Scientist: A cysteine from a typical heme-attachment motif sits at this site on our target, a mono/diheme cytochrome c family protein from Pseudoxanthomonas, or possibly one domain of it. The binder is a nanobody, numbered sequentially along its chain.

Target: MGASGQAADAVPFTAQQSAQGARVYAQHCAACHGQQLEGFSGPVLAGPAFYGREMGVPLHATFQYMAREMPVGRPGSLRREDYAALMALILEKNGYPAGDVALDYDTALHADAPLYFHRP

Starting nanobody: QVQLVESGGGLVQAGGSLRLSCAASGRTSNINNMGWFRQAPGKERDIVAAIRLGSGNAYYADSVKGRFTISRDNAKNTVYLQMNSLKPEDTAVYYCNAVYRSDDYGLLIMSWGQGTQVTVSS

Computed backbone of the complex, before any changes:
Amino acid sequence: MGASGQAADAVPFTAQQSAQGARVYAQHCAACHGQQLEGFSGPVLAGPAFYGREMGVPLHATFQYMAREMPVGRPGSLRREDYAALMALILEKNGYPAGDVALDYDTALHADAPLYFHRP
Amino acid sequence: QVQLVESGGGLVQAGGSLRLSCAASGRTSNINNMGWFRQAPGKERDIVAAIRLGSGNAYYADSVKGRFTISRDNAKNTVYLQMNSLKPEDTAVYYCNAVYRSDDYGLLIMSWGQGTQVTVSS
Repeated sequence: MGASGQAADAVPFTAQQSAQGARVYAQHCAACHGQQLEGFSGPVLAGPAFYGREMGVPLHATFQYMAREMPVGRPGSLRREDYAALMALILEKNGYPAGDVALDYDTALHADAPLYFHRP
Repeated sequence: QVQLVESGGGLVQAGGSLRLSCAASGRTSNINNMGWFRQAPGKERDIVAAIRLGSGNAYYADSVKGRFTISRDNAKNTVYLQMNSLKPEDTAVYYCNAVYRSDDYGLLIMSWGQGTQVTVSS
């Protein structure tokens, strides 16, 4: 019996966390990033126009930028749990599987896992 | 890096028109979309309009739909905001923005202009 080794690239988040992210997103983000994360005045956040795997974008780079600079009118103003929930939404909409462990803010700040759109 | 310069602001009577311009310079080949935000005194900066440079698809805030038109000239790396039927509540500093891929992993980030004042008198 043993752990199958460290899942170093796994990104924990829950479906409940993603649902909370969707509520926060609708309230604070959708006007700039699109109702379906497709982007307009703000960057695309999910789908075929998002990051490709080859770009090597680490999750923490996107999370740190979001937590520092967003929402545009009030940068850094959301609760830490809301930023984590927003990241969970972005992960889910880009094809990452939800699990039983929530994503916390500090984990997201340092996560080296690649962030990209998982093509169907 | 991408630098943005707005122009075309000024004082206009209600019902009048203005045309704003925003010229991008620097690494302009990395720009995905450009847009306009505005900030009235004591208010947060709000989206006005945006345009995808590749497709030309445009978005408008409800408060300006039918009165404002965003357009692009990709050869000049410039976007325009034609503002018609102006109202006193349109008074604000108007900021251009661009979304582009940075040198840092190609991360999508935003750049802002310095803003141009639009004042609509009654």

Where do they meet?

Colleague: Every structure and binding change here is a computed prediction, not an observation. The nanobody's CDR3 lies against the target's P43, Y51 and the stretch from V57 to Y65. CDR1 and CDR2 meet the target loop around F40, while the framework reaches C32 and V72 to R74. Each step edits the template, meaning the best nanobody so far.

Scientist: What does N57S+L107M do?

Colleague: It is predicted to improve binding, and becomes the template. In CDR3, M107 keeps leucine's contacts with the target's Y51, A61 and T62 and adds V57 and Y65. In CDR2, S57 gives up a marginal touch on target F40. Methionine's flexible reach is a plausible cause, though the edits come together.

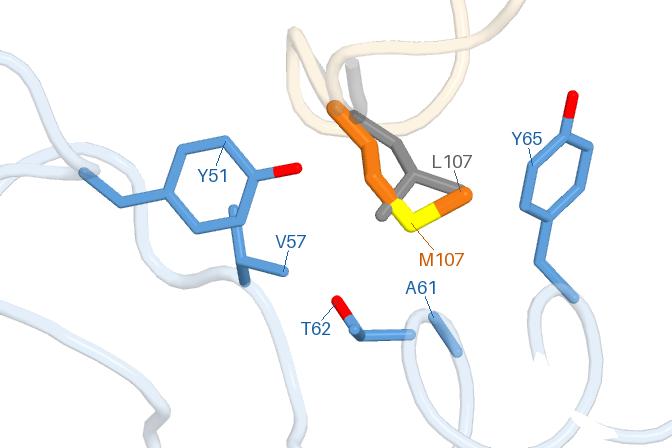
L107M beside target Y51, V57, A61, T62 and Y65, with the old side chain gray, the new one orange and target residues blue. Each close-up shows one of several predicted models, with close polar atoms joined by dashes; the text goes by what most predictions agree on, which may be fewer bonds.

Scientist: And next door, L108Y?

Colleague: The modelled interaction gets much weaker. Leucine lies against target P43 and Y51, its backbone hydrogen-bonded to Y51. Tyrosine yields no reliable bound structure, so I can only infer that its polar tip fits poorly.

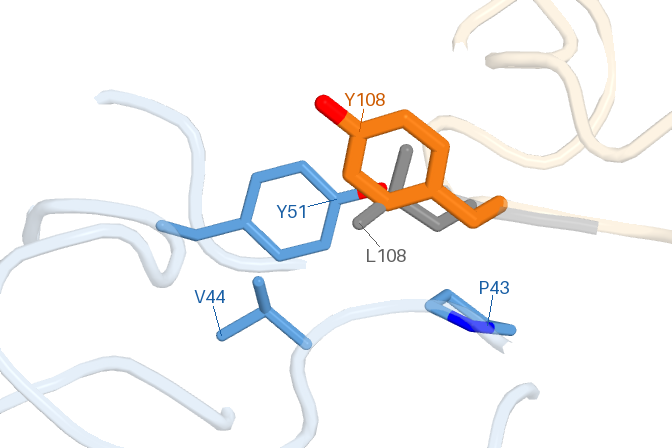
L108Y with target P43, V44 and Y51.

Scientist: How about R101Q+M107Y, both in CDR3?

Colleague: The predicted effect is strongly negative, and the complex becomes uncertain. R101 only grazes target A49, Y51 and M55, whereas M107 is well surrounded. A rigid ring might not fit there, but either edit could be responsible.

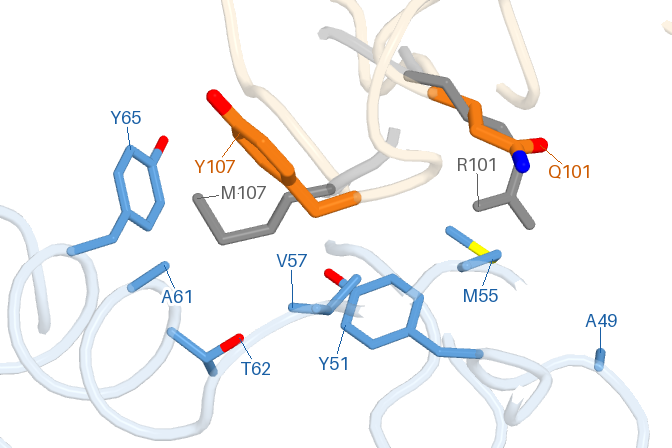
R101Q+M107Y laid onto the earlier design's pose, with target A49, Y51, M55, V57, A61, T62 and Y65.

Scientist: What about N33Q+I109L?

Colleague: That is predicted to impair binding severely. In the template, CDR1's N33 hydrogen-bonds to the target backbone at F40 and S41, and CDR3's I109 rests on target Y65. Both edits are conservative, yet no dependable arrangement emerges to show what goes amiss.

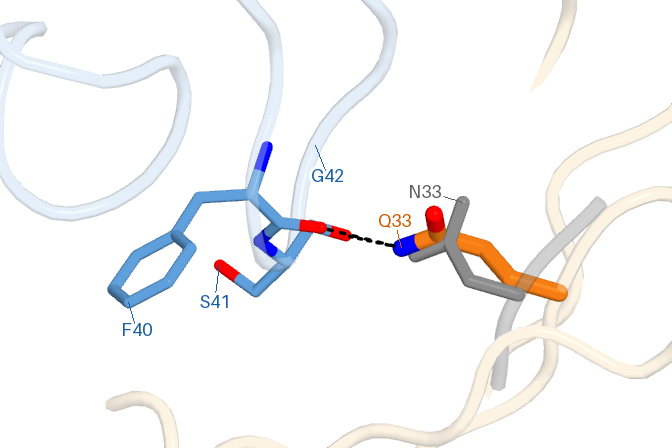
N33Q near target F40, S41 and G42.

Scientist: Then Y105V in CDR3?

Colleague: It is predicted to be very damaging. Tyrosine covers the target's V57, P58 and A61, while valine reaches only P58. Presumably this patch needs a broader side chain.

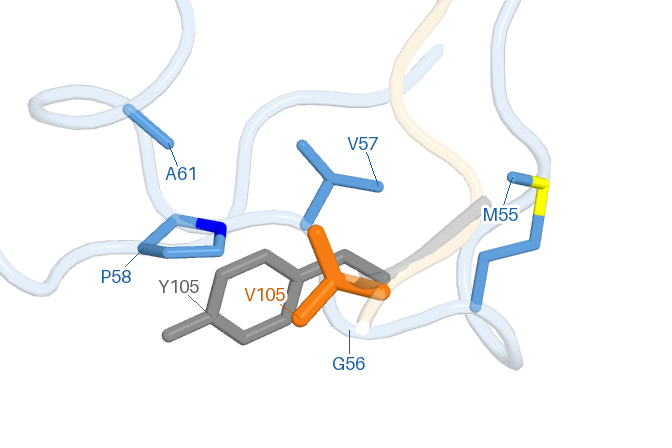
Y105V with target M55, G56, V57, P58 and A61.

Scientist: And Y105H?

Colleague: The modelled interaction gets weaker, though less drastically. Histidine retains target V57 and P58 and adds a hydrogen bond to the backbone of G56, but loses A61. The bond apparently cannot make up for a smaller, more polar ring, so Y105 stays.

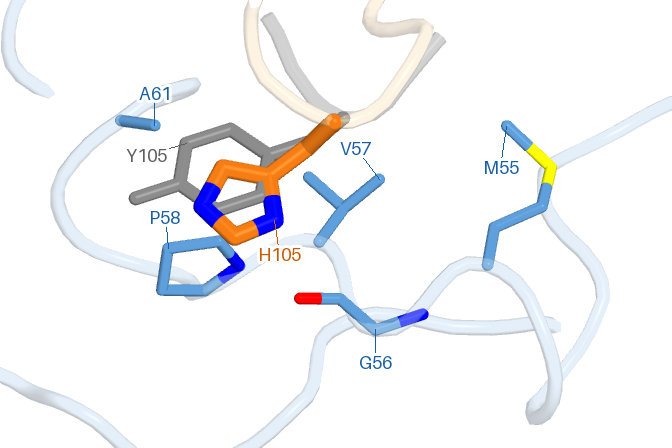
Y105H with target M55, G56, V57, P58 and A61.

Scientist: What comes of Y59I+G106W?

Colleague: A strongly negative predicted effect, with no trustworthy placement of the nanobody. CDR2's Y59 normally leans on target F40, and CDR3's G106 skims target Y51 and M55. Tryptophan could crowd that spot, although its effect is not separated from isoleucine's.

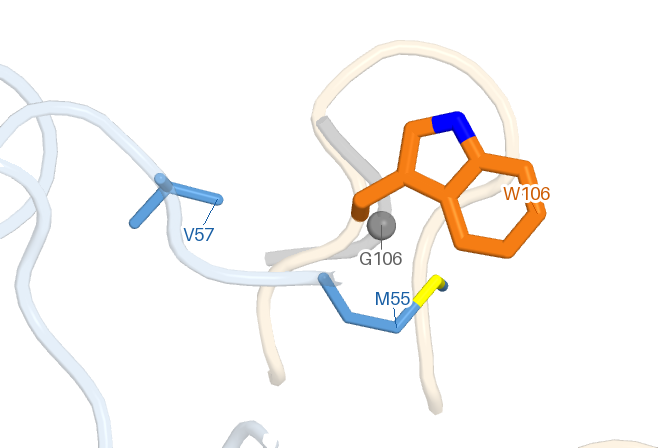
G106W near target M55 and V57.

Scientist: What about L108F?

Colleague: It is predicted to be advantageous, and joins the template. Phenylalanine keeps the packing on target P43 and Y51 and the backbone hydrogen bond. Elsewhere, binder M110 gains target M70, while binder N33 loses its bond to F40 and the framework loses contacts with C32 and V72. A nonpolar ring may suit the proline and tyrosine better than leucine does. Since L108Y differs only by a hydroxyl, that group looks like its problem.

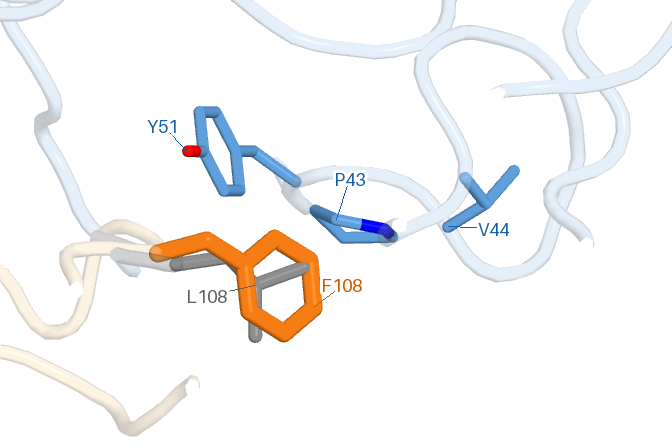
L108F with target P43, V44 and Y51.

Scientist: And Y59N in CDR2?

Colleague: The modelled interaction gets stronger, so it carries forward. Tyrosine touches target F40 and S41, asparagine only F40. However, framework F37 gains target C32 and S41, and framework I47 gains F40. The smaller residue may let the framework settle closer.

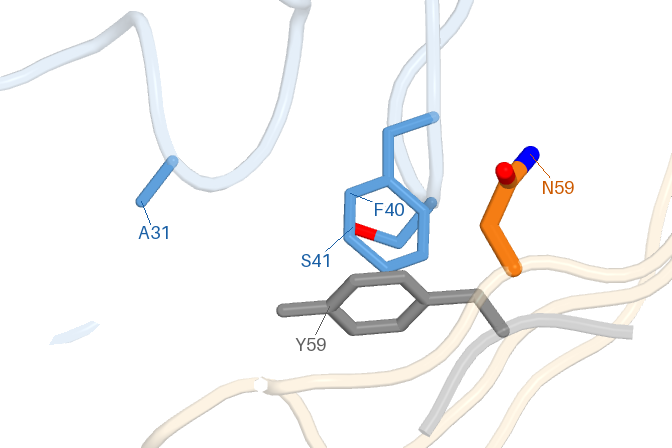
Y59N near target A31, F40 and S41.

Scientist: Staying in CDR2, R52T?

Colleague: It is predicted to be tolerated, with essentially no change, and the template keeps R52. Arginine's hydrogen bond to the backbone of target E38 disappears, as does binder I47's contact with F40. Threonine makes no lasting contact, so that bond seems dispensable.

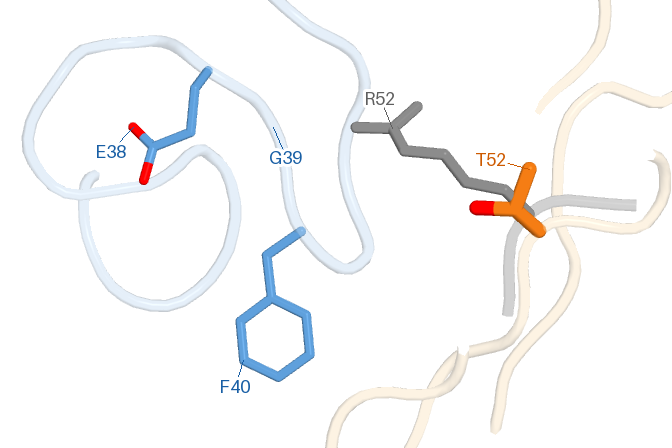
R52T near target E38, G39 and F40.

Scientist: What does G106S do?

Colleague: It is predicted to impair binding sharply. Serine brushes target Y51 and M55 just as glycine does, and neighboring M107 loses target T62. That hardly explains so large an effect. Perhaps CDR3 needs a backbone shape that only glycine adopts easily, or there is no room for a side chain.

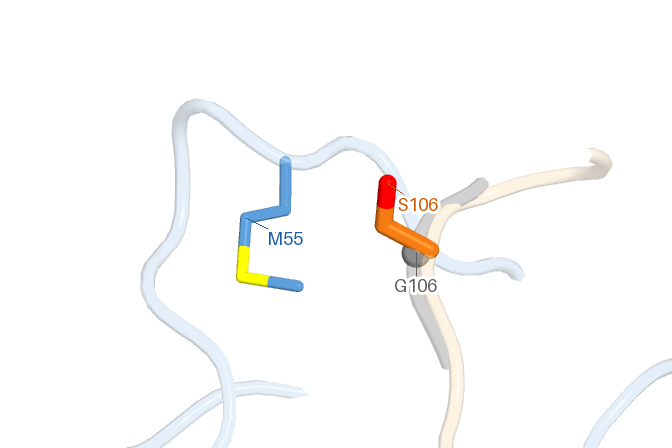
G106S beside target M55.

Scientist: Suppose two starting residues return, with N59Y+M107L?

Colleague: The modelled interaction gets far weaker. Leucine loses target V57 and Y65. Y59 still touches target F40, but binder I47 and A50 no longer do, and binder F37 loses S41. This agrees with the earlier gains without telling us each edit's share.

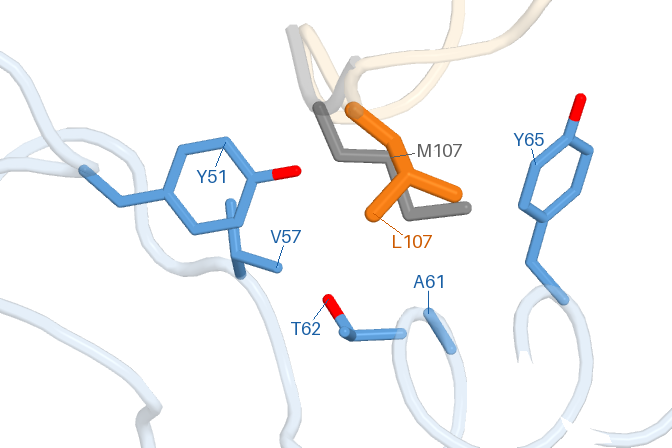
M107L with target Y51, V57, A61, T62 and Y65.

Scientist: And N30S+N33L in CDR1?

Colleague: The predicted effect is positive, and both enter the template. Position 30 makes no persistent contact either way. L33 trades asparagine's hydrogen bond to the backbone of target S41 for packing on G42 and P43. Binder N59 gains a hydrogen bond to the backbone of F40, and I47 shifts from F40 to C32, while F37 loses C32 and S41. Nonpolar cover for the proline may help, though leucine is not tested alone.

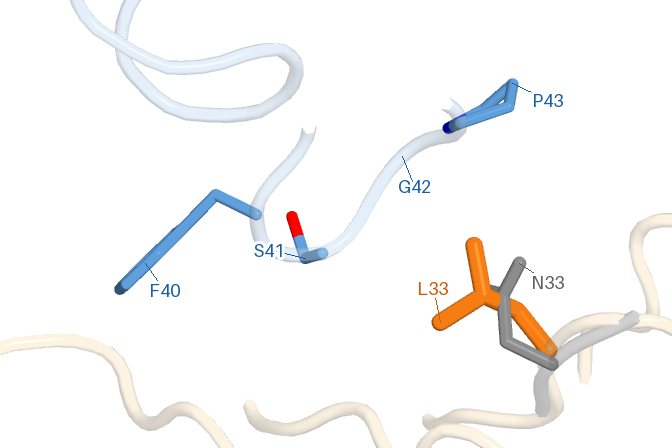
N33L with target F40, S41, G42 and P43.

Scientist: How does F108R+M110R fare in CDR3?

Colleague: It is predicted to be highly damaging. R108 keeps the old contacts and hydrogen-bonds to the target backbone at A49. R110 bonds to the backbone of S41 but loses M70. Meanwhile, binder L33 loses P43 and N59 loses its bond to F40, although F37 and Y105 regain some packing. Partly burying these charges probably costs more than the new bonds repay.

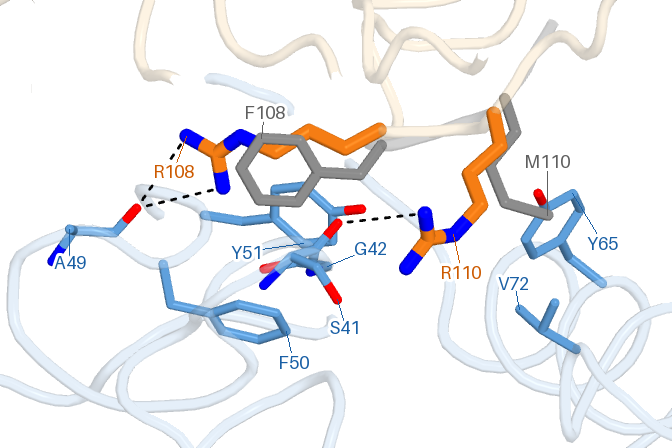
F108R+M110R with target S41, G42, A49, F50, Y51, Y65 and V72.

Scientist: What about A58T in CDR2?

Colleague: The predicted effect is neutral, and the template keeps alanine. Neither residue stays in touch with the target. Binder I47 loses target C32 at no evident cost.

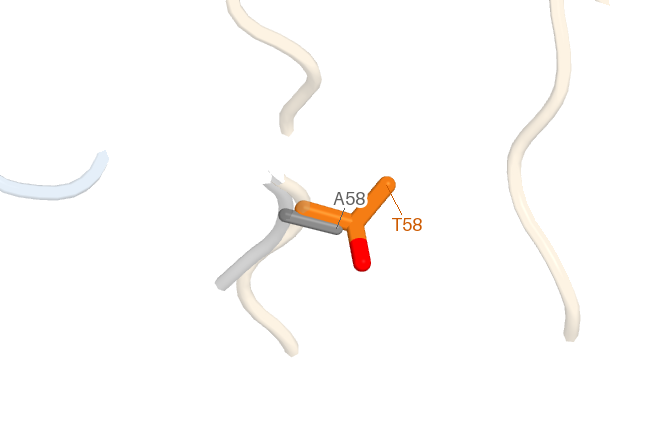
A58T, with no target residue close enough to be drawn.

Scientist: And L33N+N59Y?

Colleague: That is predicted to impair binding. N33 recovers its hydrogen bond to the backbone of target S41 but gives up G42 and P43. Y59 lies against target F40 and S41 without asparagine's hydrogen bond. Either exchange could contribute.

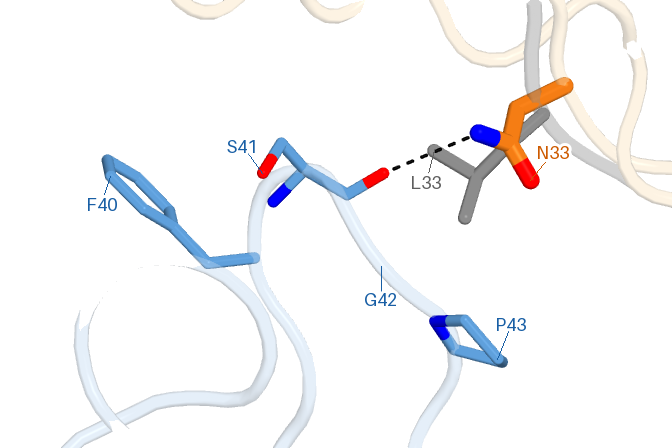
L33N with target F40, S41, G42 and P43.

Scientist: What happens with G106L+I109D in CDR3?

Colleague: The modelled interaction gets much weaker. L106 only grazes target M55, and D109 adds a hydrogen bond to Y65 while still resting on it. Binder L33 loses P43, N59 loses its bond to F40, and M107 loses T62. Replacing the glycine may be enough, given G106S, but a charge against the aromatic ring could also hurt.

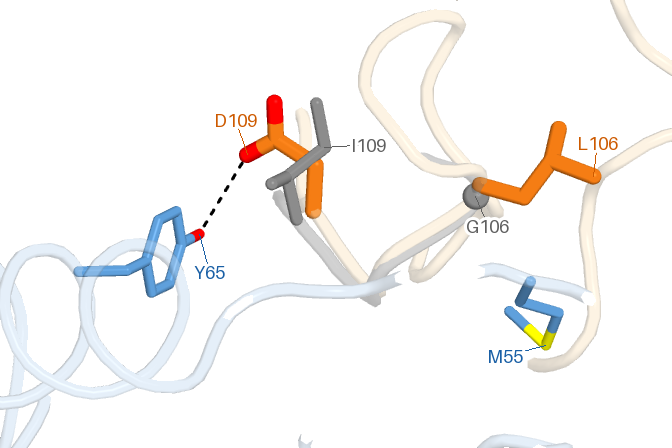
G106L+I109D with target M55 and Y65.

Scientist: Which design comes out best overall?

Colleague: The one carrying N30S+N33L+N57S+Y59N+L107M+L108F. It is predicted to bind far better than the start, with a confidently modelled interface.

Final nanobody: QVQLVESGGGLVQAGGSLRLSCAASGRTSSINLMGWFRQAPGKERDIVAAIRLGSGSANYADSVKGRFTISRDNAKNTVYLQMNSLKPEDTAVYYCNAVYRSDDYGMFIMSWGQGTQVTVSS

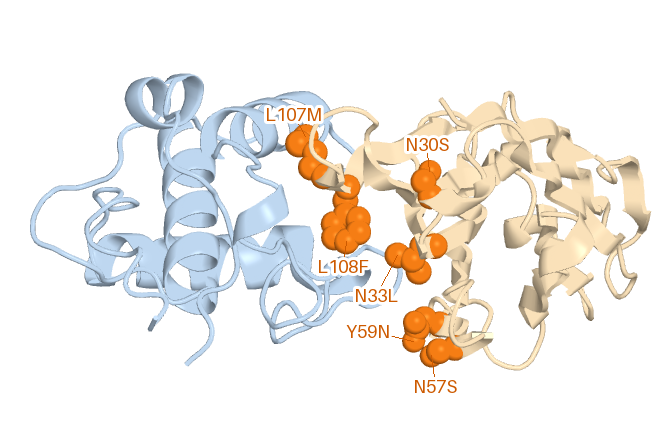
The whole final complex, with the target pale blue, the binder pale orange and side chains that differ from the start as orange spheres.

Scientist: So what does this target want from a binder?

Colleague: The predictions favor a largely nonpolar CDR3: a broad aromatic Y105 over target V57 and P58, glycine at 106, a flexible M107 reaching from target Y51 to Y65, and F108 against target P43 and Y51. Binder I109 and M110 complete that surface around target Y65, M70 and V72. At the target's F40 to P43 loop, they favor a compact, polar N59 and, less certainly, a nonpolar L33. The framework adds packing on target V72 and a salt bridge from E44 to target R74, though no edit tests these. Binder positions 52 and 58 both accept threonine.

The predictions argue against shrinking Y105, replacing G106 or adding a hydroxyl to F108. Charges at 108 to 110 also look unfavorable, though they appear only in paired edits. On this surface, extra hydrogen bonds do not seem to compensate for disturbed nonpolar packing.